Engineer: We start with a 124-residue nanobody against ORF066.

Target sequence: MTPEQTNALTLIYYYLRQEAADDYETYEHATIKKDGNVEMIEISREQHLEEAMKWAVQEIEKQFKLVPEPNKPTIERN

Starting nanobody: QVQLVESGGGLVQPGGSLRLSCAASGFTGGIVSMAWFRQAPGKEREGVSWLDSIDGTTTYVDSVKDRFTISRHNANNTVYLQMNMLKPEDTAIYYCAAGGFYGSSDGLFALSYWGQGTQVTVSS

Backbone model:
Amino acid sequence: MTPEQTNALTLIYYYLRQEAADDYETYEHATIKKDGNVEMIEISREQHLEEAMKWAVQEIEKQFKLVPEPNKPTIERN
Amino acid sequence: QVQLVESGGGLVQPGGSLRLSCAASGFTGGIVSMAWFRQAPGKEREGVSWLDSIDGTTTYVDSVKDRFTISRHNANNTVYLQMNMLKPEDTAIYYCAAGGFYGSSDGLFALSYWGQGTQVTVSS
Repeated sequence: MTPEQTNALTLIYYYLRQEAADDYETYEHATIKKDGNVEMIEISREQHLEEAMKWAVQEIEKQFKLVPEPNKPTIERN
Repeated sequence: QVQLVESGGGLVQPGGSLRLSCAASGFTGGIVSMAWFRQAPGKEREGVSWLDSIDGTTTYVDSVKDRFTISRHNANNTVYLQMNMLKPEDTAIYYCAAGGFYGSSDGLFALSYWGQGTQVTVSS
């Protein structure tokens, strides 16, 4: 495992460990558009954790190249 | 308890430079994104620059590109914003924010922590 891969796993691990231990009910997320405009939204802990897990999977896949050339992240939530 | 403290703001003439610092304290790990925002009087808060701590990717809004540089000191929780060629339009309170992930959706940040802000004033 390269030093870069080790660093990425370490940061992901500590972040997820912190999130699992937190007890906040709601979270603030920001969407920053290319022109700098910011939209602040408040989401539930359930939605926050779901996005955190998606992010962690995507970062692991990127760092370890577990899928050849990702075409789309998960973008549909019906 | 995680706290973010900005410093380095001040009064500067147009064309001048400032370096802002954001020190995170109380960190136990897990901060994977850091960002700078600004808010001018009577305007909405806007993003300025952000850094992905995993791969070191830096991003800038168009209005500051080539003038501002975000960086992080190795193996610590301090982020810098080097601001060059400052203009009166850059006058604002500058905020540091830190969070977990840089979202799985376009431009989504999980912003868990915000600093108090530091004033930057650019006047002739």

Numbering is sequential along each chain, not an antibody scheme. How does it sit?

Analyst: The structures and all effects on binding are computed, so they are reasonable guesses rather than measurements. On the target's helices, binder Val32 in CDR1 and Ile54 in CDR2 pack against Leu11 and Trp55, while binder Asp55 forms a salt bridge with Lys62. In CDR3, Phe101 nestles among target Tyr15, His29, His48, Glu51, Ala52 and Trp55. Binder Gly107 and Phe109 make backbone hydrogen bonds to the target strand at Ile32 and Ala30, and the framework covers target Ile32, Gly36, Val38 and Met40.

Engineer: Do Ser53 to Leu and Asp106 to Thr reduce the binder's affinity?

Analyst: No, predicted affinity increases, and both carry forward. CDR2 position 53 only grazes target Asn7 and Leu11 either way. In CDR3, Asp106 brushed target Thr31, whereas Thr106 packs against Glu51. Binder Ser104 and Ser105 gain hydrogen bonds to target Gln58 and Glu51, though Gly107 loses its backbone bond. Removing a negative charge may let the loop approach Glu51, but neither mutation is tested alone.

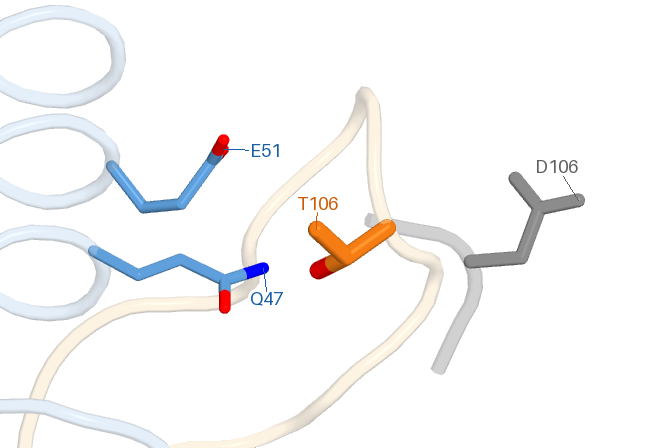
Binder Asp106 to Thr near target Gln47 and Glu51, with the old binder laid onto the new pose, the old side chain gray, the new one orange and target residues blue. Only one of the repeated predictions is pictured each time, with dashes for its possible hydrogen bonds; the text counts only contacts that most of the models share.

Engineer: Suppose we introduce Thr28 to Pro and Tyr102 to Gly. What happens to binding?

Analyst: Predicted binding decreases. CDR1 position 28 skims target Gln18, and CDR3 position 102 skims target Trp55, before and after. Farther away, binder Gly47 loses its backbone bond to target Gly36. Proline restricts a backbone and glycine loosens it, so altered loop shapes may be responsible; the local contacts explain little.

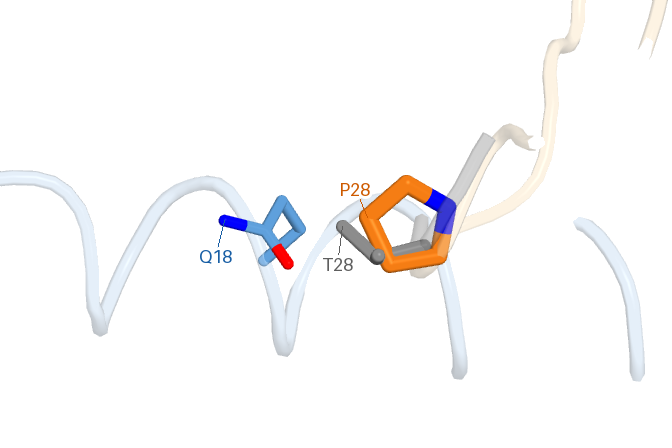
Binder Thr28 to Pro beside target Gln18.

Engineer: After Asp55 to Tyr, does the binder hold the target more or less avidly?

Analyst: Less avidly, the prediction says. This CDR2 tyrosine hydrogen-bonds to target Glu59 and Gln63 and removes a like-charge pairing with Glu59, but gives up the salt bridge to Lys62. Since this is the only mutation, I infer that the bridge is worth more than the neutral bonds replacing it.

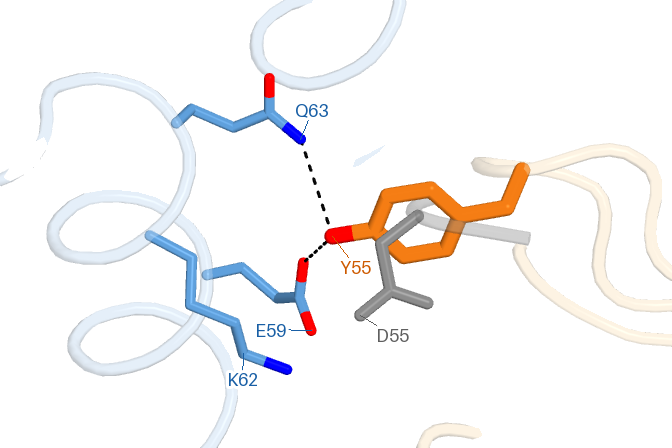
Binder Asp55 to Tyr with target Glu59, Lys62 and Gln63.

Engineer: Is the candidate with Ile54 to Phe and Phe101 to Arg a downgrade from the best design so far?

Analyst: Yes, a large predicted downgrade, with no dependable placement on the target. Binder Ile54 fitted among target Ala8, Leu11, Ile12, Trp55, Glu59 and Gln63, and Phe101 filled the pocket by Tyr15 and Trp55. A ring could crowd the first site, and a charge could be costly to bury in the second. Either might suffice.

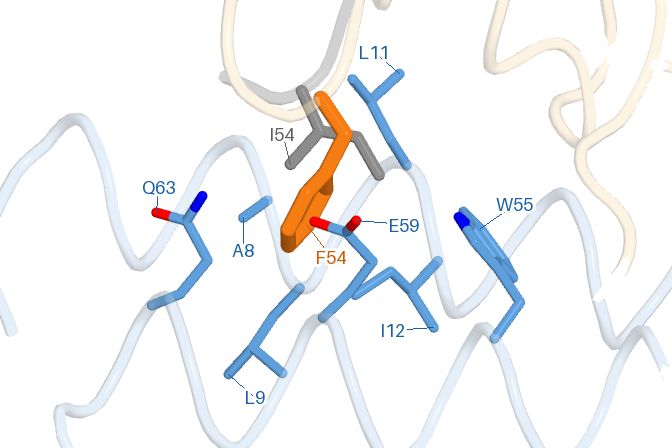
Binder Ile54 to Phe, laid onto the earlier design's pose, near target Ala8, Leu11, Ile12, Trp55 and Glu59.

Engineer: Do Gly100 to Phe and Ala110 to Ile bring about stronger binding?

Analyst: No, modelled binding weakens. Both CDR3 residues gain contacts: position 100 goes from grazing target Tyr15 to packing on Tyr15, Glu51, Ala52 and Trp55, and position 110 adds target Glu51 to His29. But the binder shifts, and its Phe101 leaves Tyr15. The added bulk seems to compete for space Phe101 already used well.

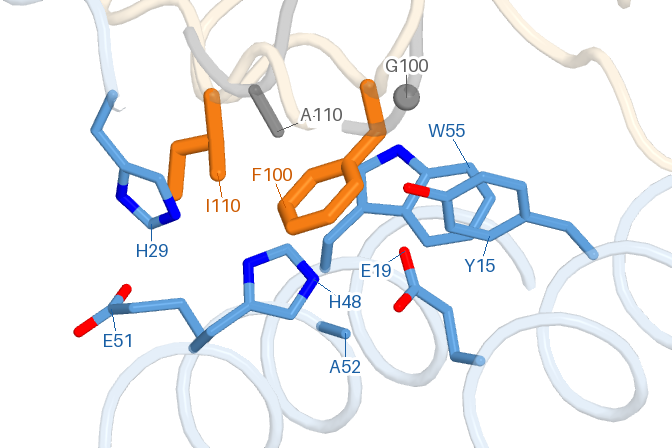
Binder Gly100 to Phe and Ala110 to Ile among target Tyr15, His29, Glu51, Ala52 and Trp55.

Engineer: After Asp55 to Glu and Thr106 to Pro, does binding go down?

Analyst: Yes, it is predicted to go down. Binder Glu55 keeps the salt bridge to target Lys62 and adds a hydrogen bond to Gln63, still sitting near the like-charged Glu59. Binder Pro106 loses threonine's contact with target Glu51, and the hydrogen bonds from binder Ser104 and Ser105 vanish. I suspect proline reshapes CDR3, although the glutamate cannot be cleared.

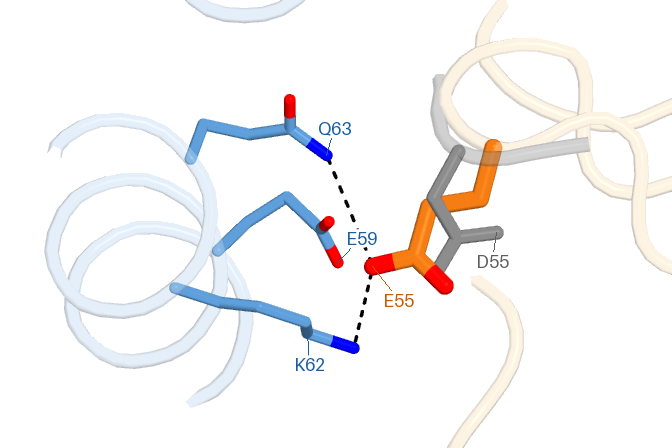
Binder Asp55 to Glu with target Glu59, Lys62 and Gln63.

Engineer: Do Ser105 to Gly, Phe109 to Leu and Ala110 to Leu, all in CDR3, reduce affinity?

Analyst: Yes, predicted affinity falls sharply. Binder Gly105 cannot make serine's hydrogen bond to target Glu51. Leu109 keeps the backbone bond to target Ala30 and the packing on Ile32. Leu110 reaches target Glu51 as well as His29, while binder Phe101 loses His29. Crowding and the missing bond are both plausible causes.

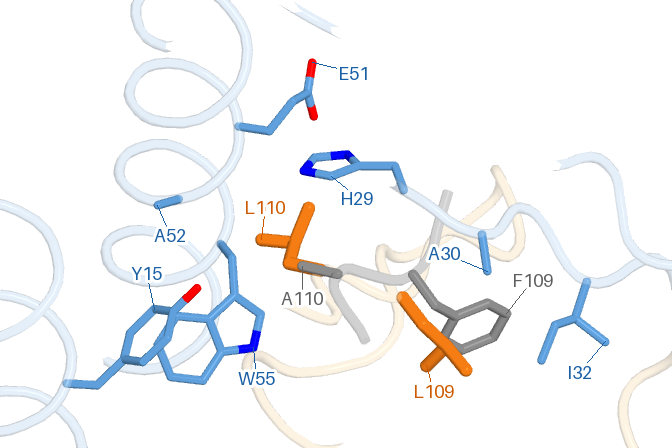
Binder Ala110 to Leu and Phe109 to Leu near target His29, Ala30, Ile32 and Glu51.

Engineer: What happens if we introduce Thr28 to Phe, Ser104 to Asp and Ala110 to Phe?

Analyst: Computed binding decreases. Binder Phe28 loses threonine's light touch on target Gln18, and Asp104 loses serine's hydrogen bond to target Gln58. Phe110 spreads from target His29 to Tyr27 and His48, yet binder Ser105 and Thr106 both let go of Glu51. An acid near that glutamate, or bulk at 110, could be displacing the loop.

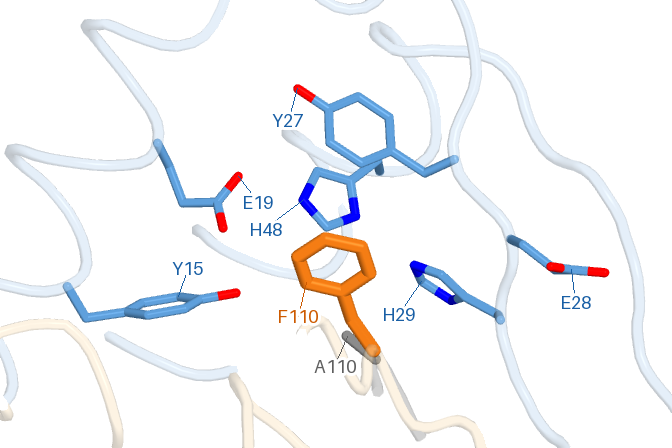
Binder Ala110 to Phe with target Tyr27, His29 and His48.

Engineer: With Gly29 to Leu, Val32 to Ser and Ser105 to Asn, is binding more or less avid?

Analyst: Less avid, by prediction. In CDR1, Leu29 packs on target Tyr14, which glycine only brushed, but Ser32 loses valine's contact with Tyr15. A small polar group probably suits that hydrophobic patch poorly. Binder Asn105 also trades the hydrogen bond with target Glu51 for glancing contacts with Lys54 and Gln58, so the cause is unresolved.

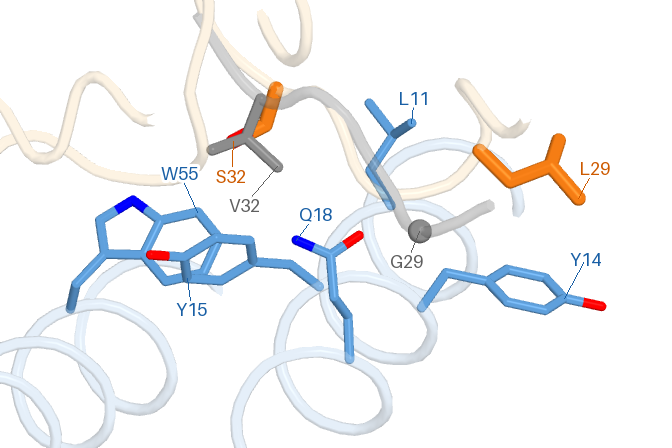
Binder Val32 to Ser and Gly29 to Leu near target Leu11, Tyr14, Tyr15 and Trp55.

Engineer: Should Phe109 to Leu on its own be considered a downgrade?

Analyst: No, it is a predicted upgrade and joins the best design so far. Leucine keeps the backbone bond to target Ala30 but gives up packing on Ile32, which binder Trp50 now contacts. The smaller side chain may let the framework settle against that strand. The earlier triple's loss therefore probably came from its other mutations or their combination.

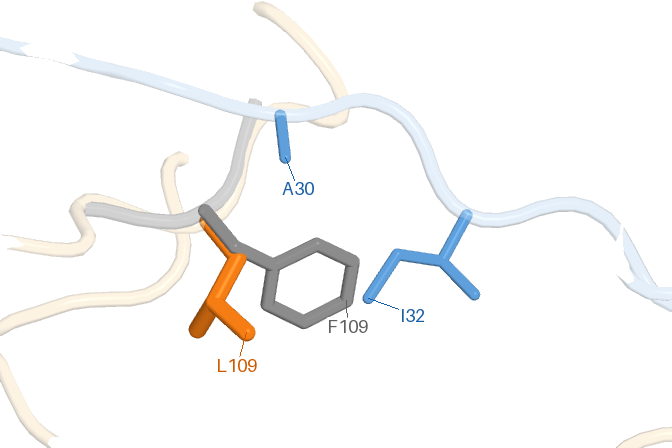
Binder Phe109 to Leu with target Ala30 and Ile32.

Engineer: Does Gly30 to Tyr give stronger binding than the best design so far?

Analyst: No, binding is expected to weaken. The CDR1 tyrosine packs on target Tyr14, Tyr15 and Gln18, all of which glycine merely grazed, so the contacts do not explain the loss. Perhaps the loop needs a backbone shape that glycine adopts more easily.

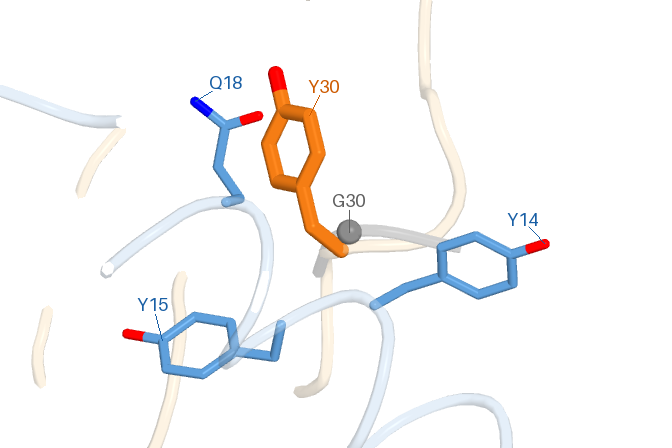
Binder Gly30 to Tyr with target Tyr14, Tyr15 and Gln18.

Engineer: After Thr28 to Pro and Gly103 to Asp, does binding go down?

Analyst: Yes, in the prediction it does. Neither original residue had a stable contact. Binder Pro28 just brushes target Tyr14 and Gln18, while Asp103 puts a negative charge near target Glu51. Binder Phe101 loses target His29 and His48, and Ser104 loses Gln58. Repulsion is a plausible cause, though this proline also appeared in an earlier weaker candidate.

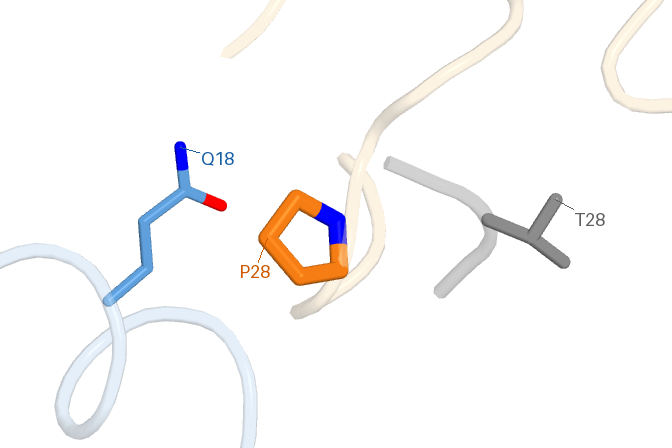
Binder Thr28 to Pro beside target Gln18, with the old binder laid onto the new pose.

Engineer: Do Phe27 to Leu, Gly29 to Arg and Leu108 to Arg reduce affinity?

Analyst: No, predicted affinity increases, and all three carry forward. In CDR1, Leu27 only skims target Gln18, while Arg29 turns a glancing contact with Tyr14 into packing and a hydrogen bond. In CDR3, Leu108 rested on target His29 and Thr31; Arg108 lies along His29, Ala30 and Ile41 and forms a salt bridge with Glu51, which binder Thr106 releases. Arginine's long stem and positive tip look well matched here, but the gain belongs to the set.

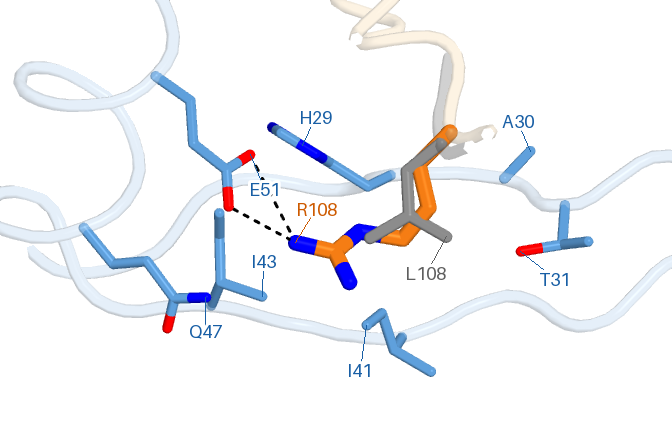
Binder Leu108 to Arg with target His29, Ala30, Thr31, Ile41 and Glu51.

Engineer: Suppose we introduce Arg29 to Gly and Val32 to Leu. What happens?

Analyst: Predicted binding stays about level, so neither is kept. Binder Gly29 gives up the packing and hydrogen bond to target Tyr14, while Leu32 covers target Leu11, Tyr15 and Trp55 as valine did. Arg29 may be dispensable, unless leucine compensates for its loss.

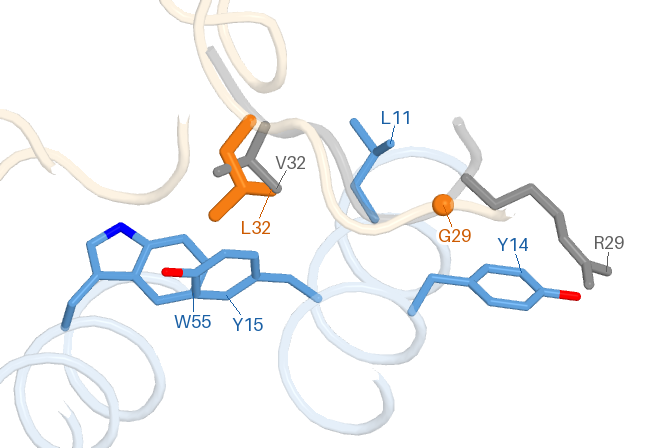
Binder Val32 to Leu and Arg29 to Gly near target Leu11, Tyr14, Tyr15 and Trp55.

Engineer: After Val32 to Phe, Arg108 to Leu and Ala110 to Gly, is binding more or less avid?

Analyst: Far less avid, by prediction, and the binder has no reliable position. Leu108 cannot bridge to target Glu51, Gly110 removes the methyl that met target His29, and Phe32 may overfill valine's place by target Leu11, Tyr15 and Trp55. Earlier designs docked with Leu108, so that reversion alone is an unlikely explanation.

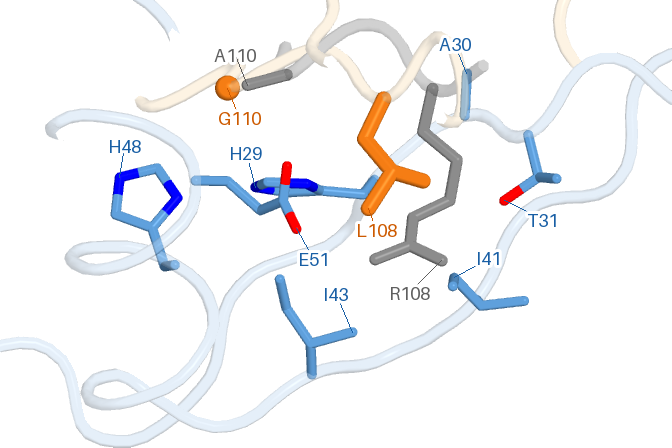
Binder Arg108 to Leu and Ala110 to Gly near target His29, Ala30, Ile41 and Glu51.

Engineer: Is the candidate with Arg29 to Glu, Gly100 to Val and Phe101 to Ile a downgrade?

Analyst: Yes, a large predicted downgrade. Binder Glu29 still packs on target Tyr14 but loses the hydrogen bond. Val100 presses against target Tyr15 and Trp55, while Ile101 abandons phenylalanine's pocket and makes only a backbone bond to Trp55. Binder Tyr102 moves toward target Tyr15, His29 and Glu51, and Arg108 loses Ala30 and Ile41. This rearrangement appears a poor substitute for the seated ring.

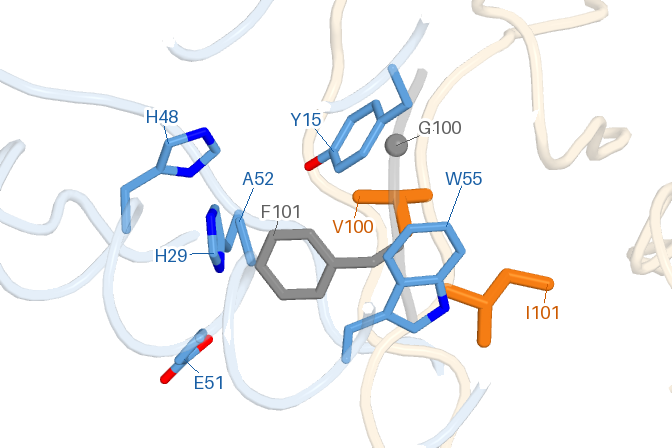
Binder Phe101 to Ile and Gly100 to Val among target Tyr15, His29, His48, Glu51, Ala52 and Trp55.

Engineer: Which design is best overall?

Analyst: The one combining Phe27 to Leu, Gly29 to Arg, Ser53 to Leu, Asp106 to Thr, Leu108 to Arg and Phe109 to Leu. Its interface is confidently modelled, and its predicted binding is far better than the start's.

Final nanobody: QVQLVESGGGLVQPGGSLRLSCAASGLTRGIVSMAWFRQAPGKEREGVSWLDLIDGTTTYVDSVKDRFTISRHNANNTVYLQMNMLKPEDTAIYYCAAGGFYGSSTGRLALSYWGQGTQVTVSS

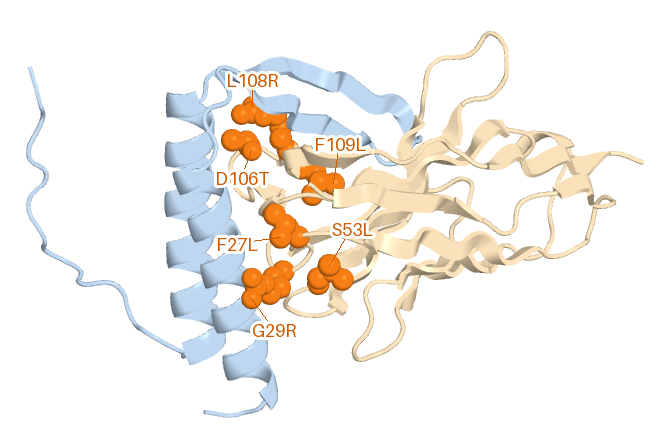
The whole final complex, with the target pale blue, the binder pale orange and side chains that differ from the start as orange spheres.

Engineer: What does this target want from a binder?

Analyst: The predictions favor an aromatic ring at binder 101, in the pocket by target Tyr15 and Trp55, with medium aliphatic side chains at binder 32 and 54 against target Leu11 and Trp55. They favor complementary charges: binder Asp55 facing target Lys62, and binder Arg108 facing target Glu51. Along the target's strands, they favor leucine over phenylalanine at binder 109, with backbone bonds to target Ala30 and Gly36 preserved.

They favor keeping binder Gly30, Gly100 and Ala110 small, retaining Ser104 and Ser105, and avoiding CDR3 acids near target Glu51 or rings at binder 32 and 54. Only the preferences at 30, 55 and 109 rest on single mutations; the others are inferred from combinations. Extra contacts often accompany weaker predicted binding, especially when Phe101 is disturbed.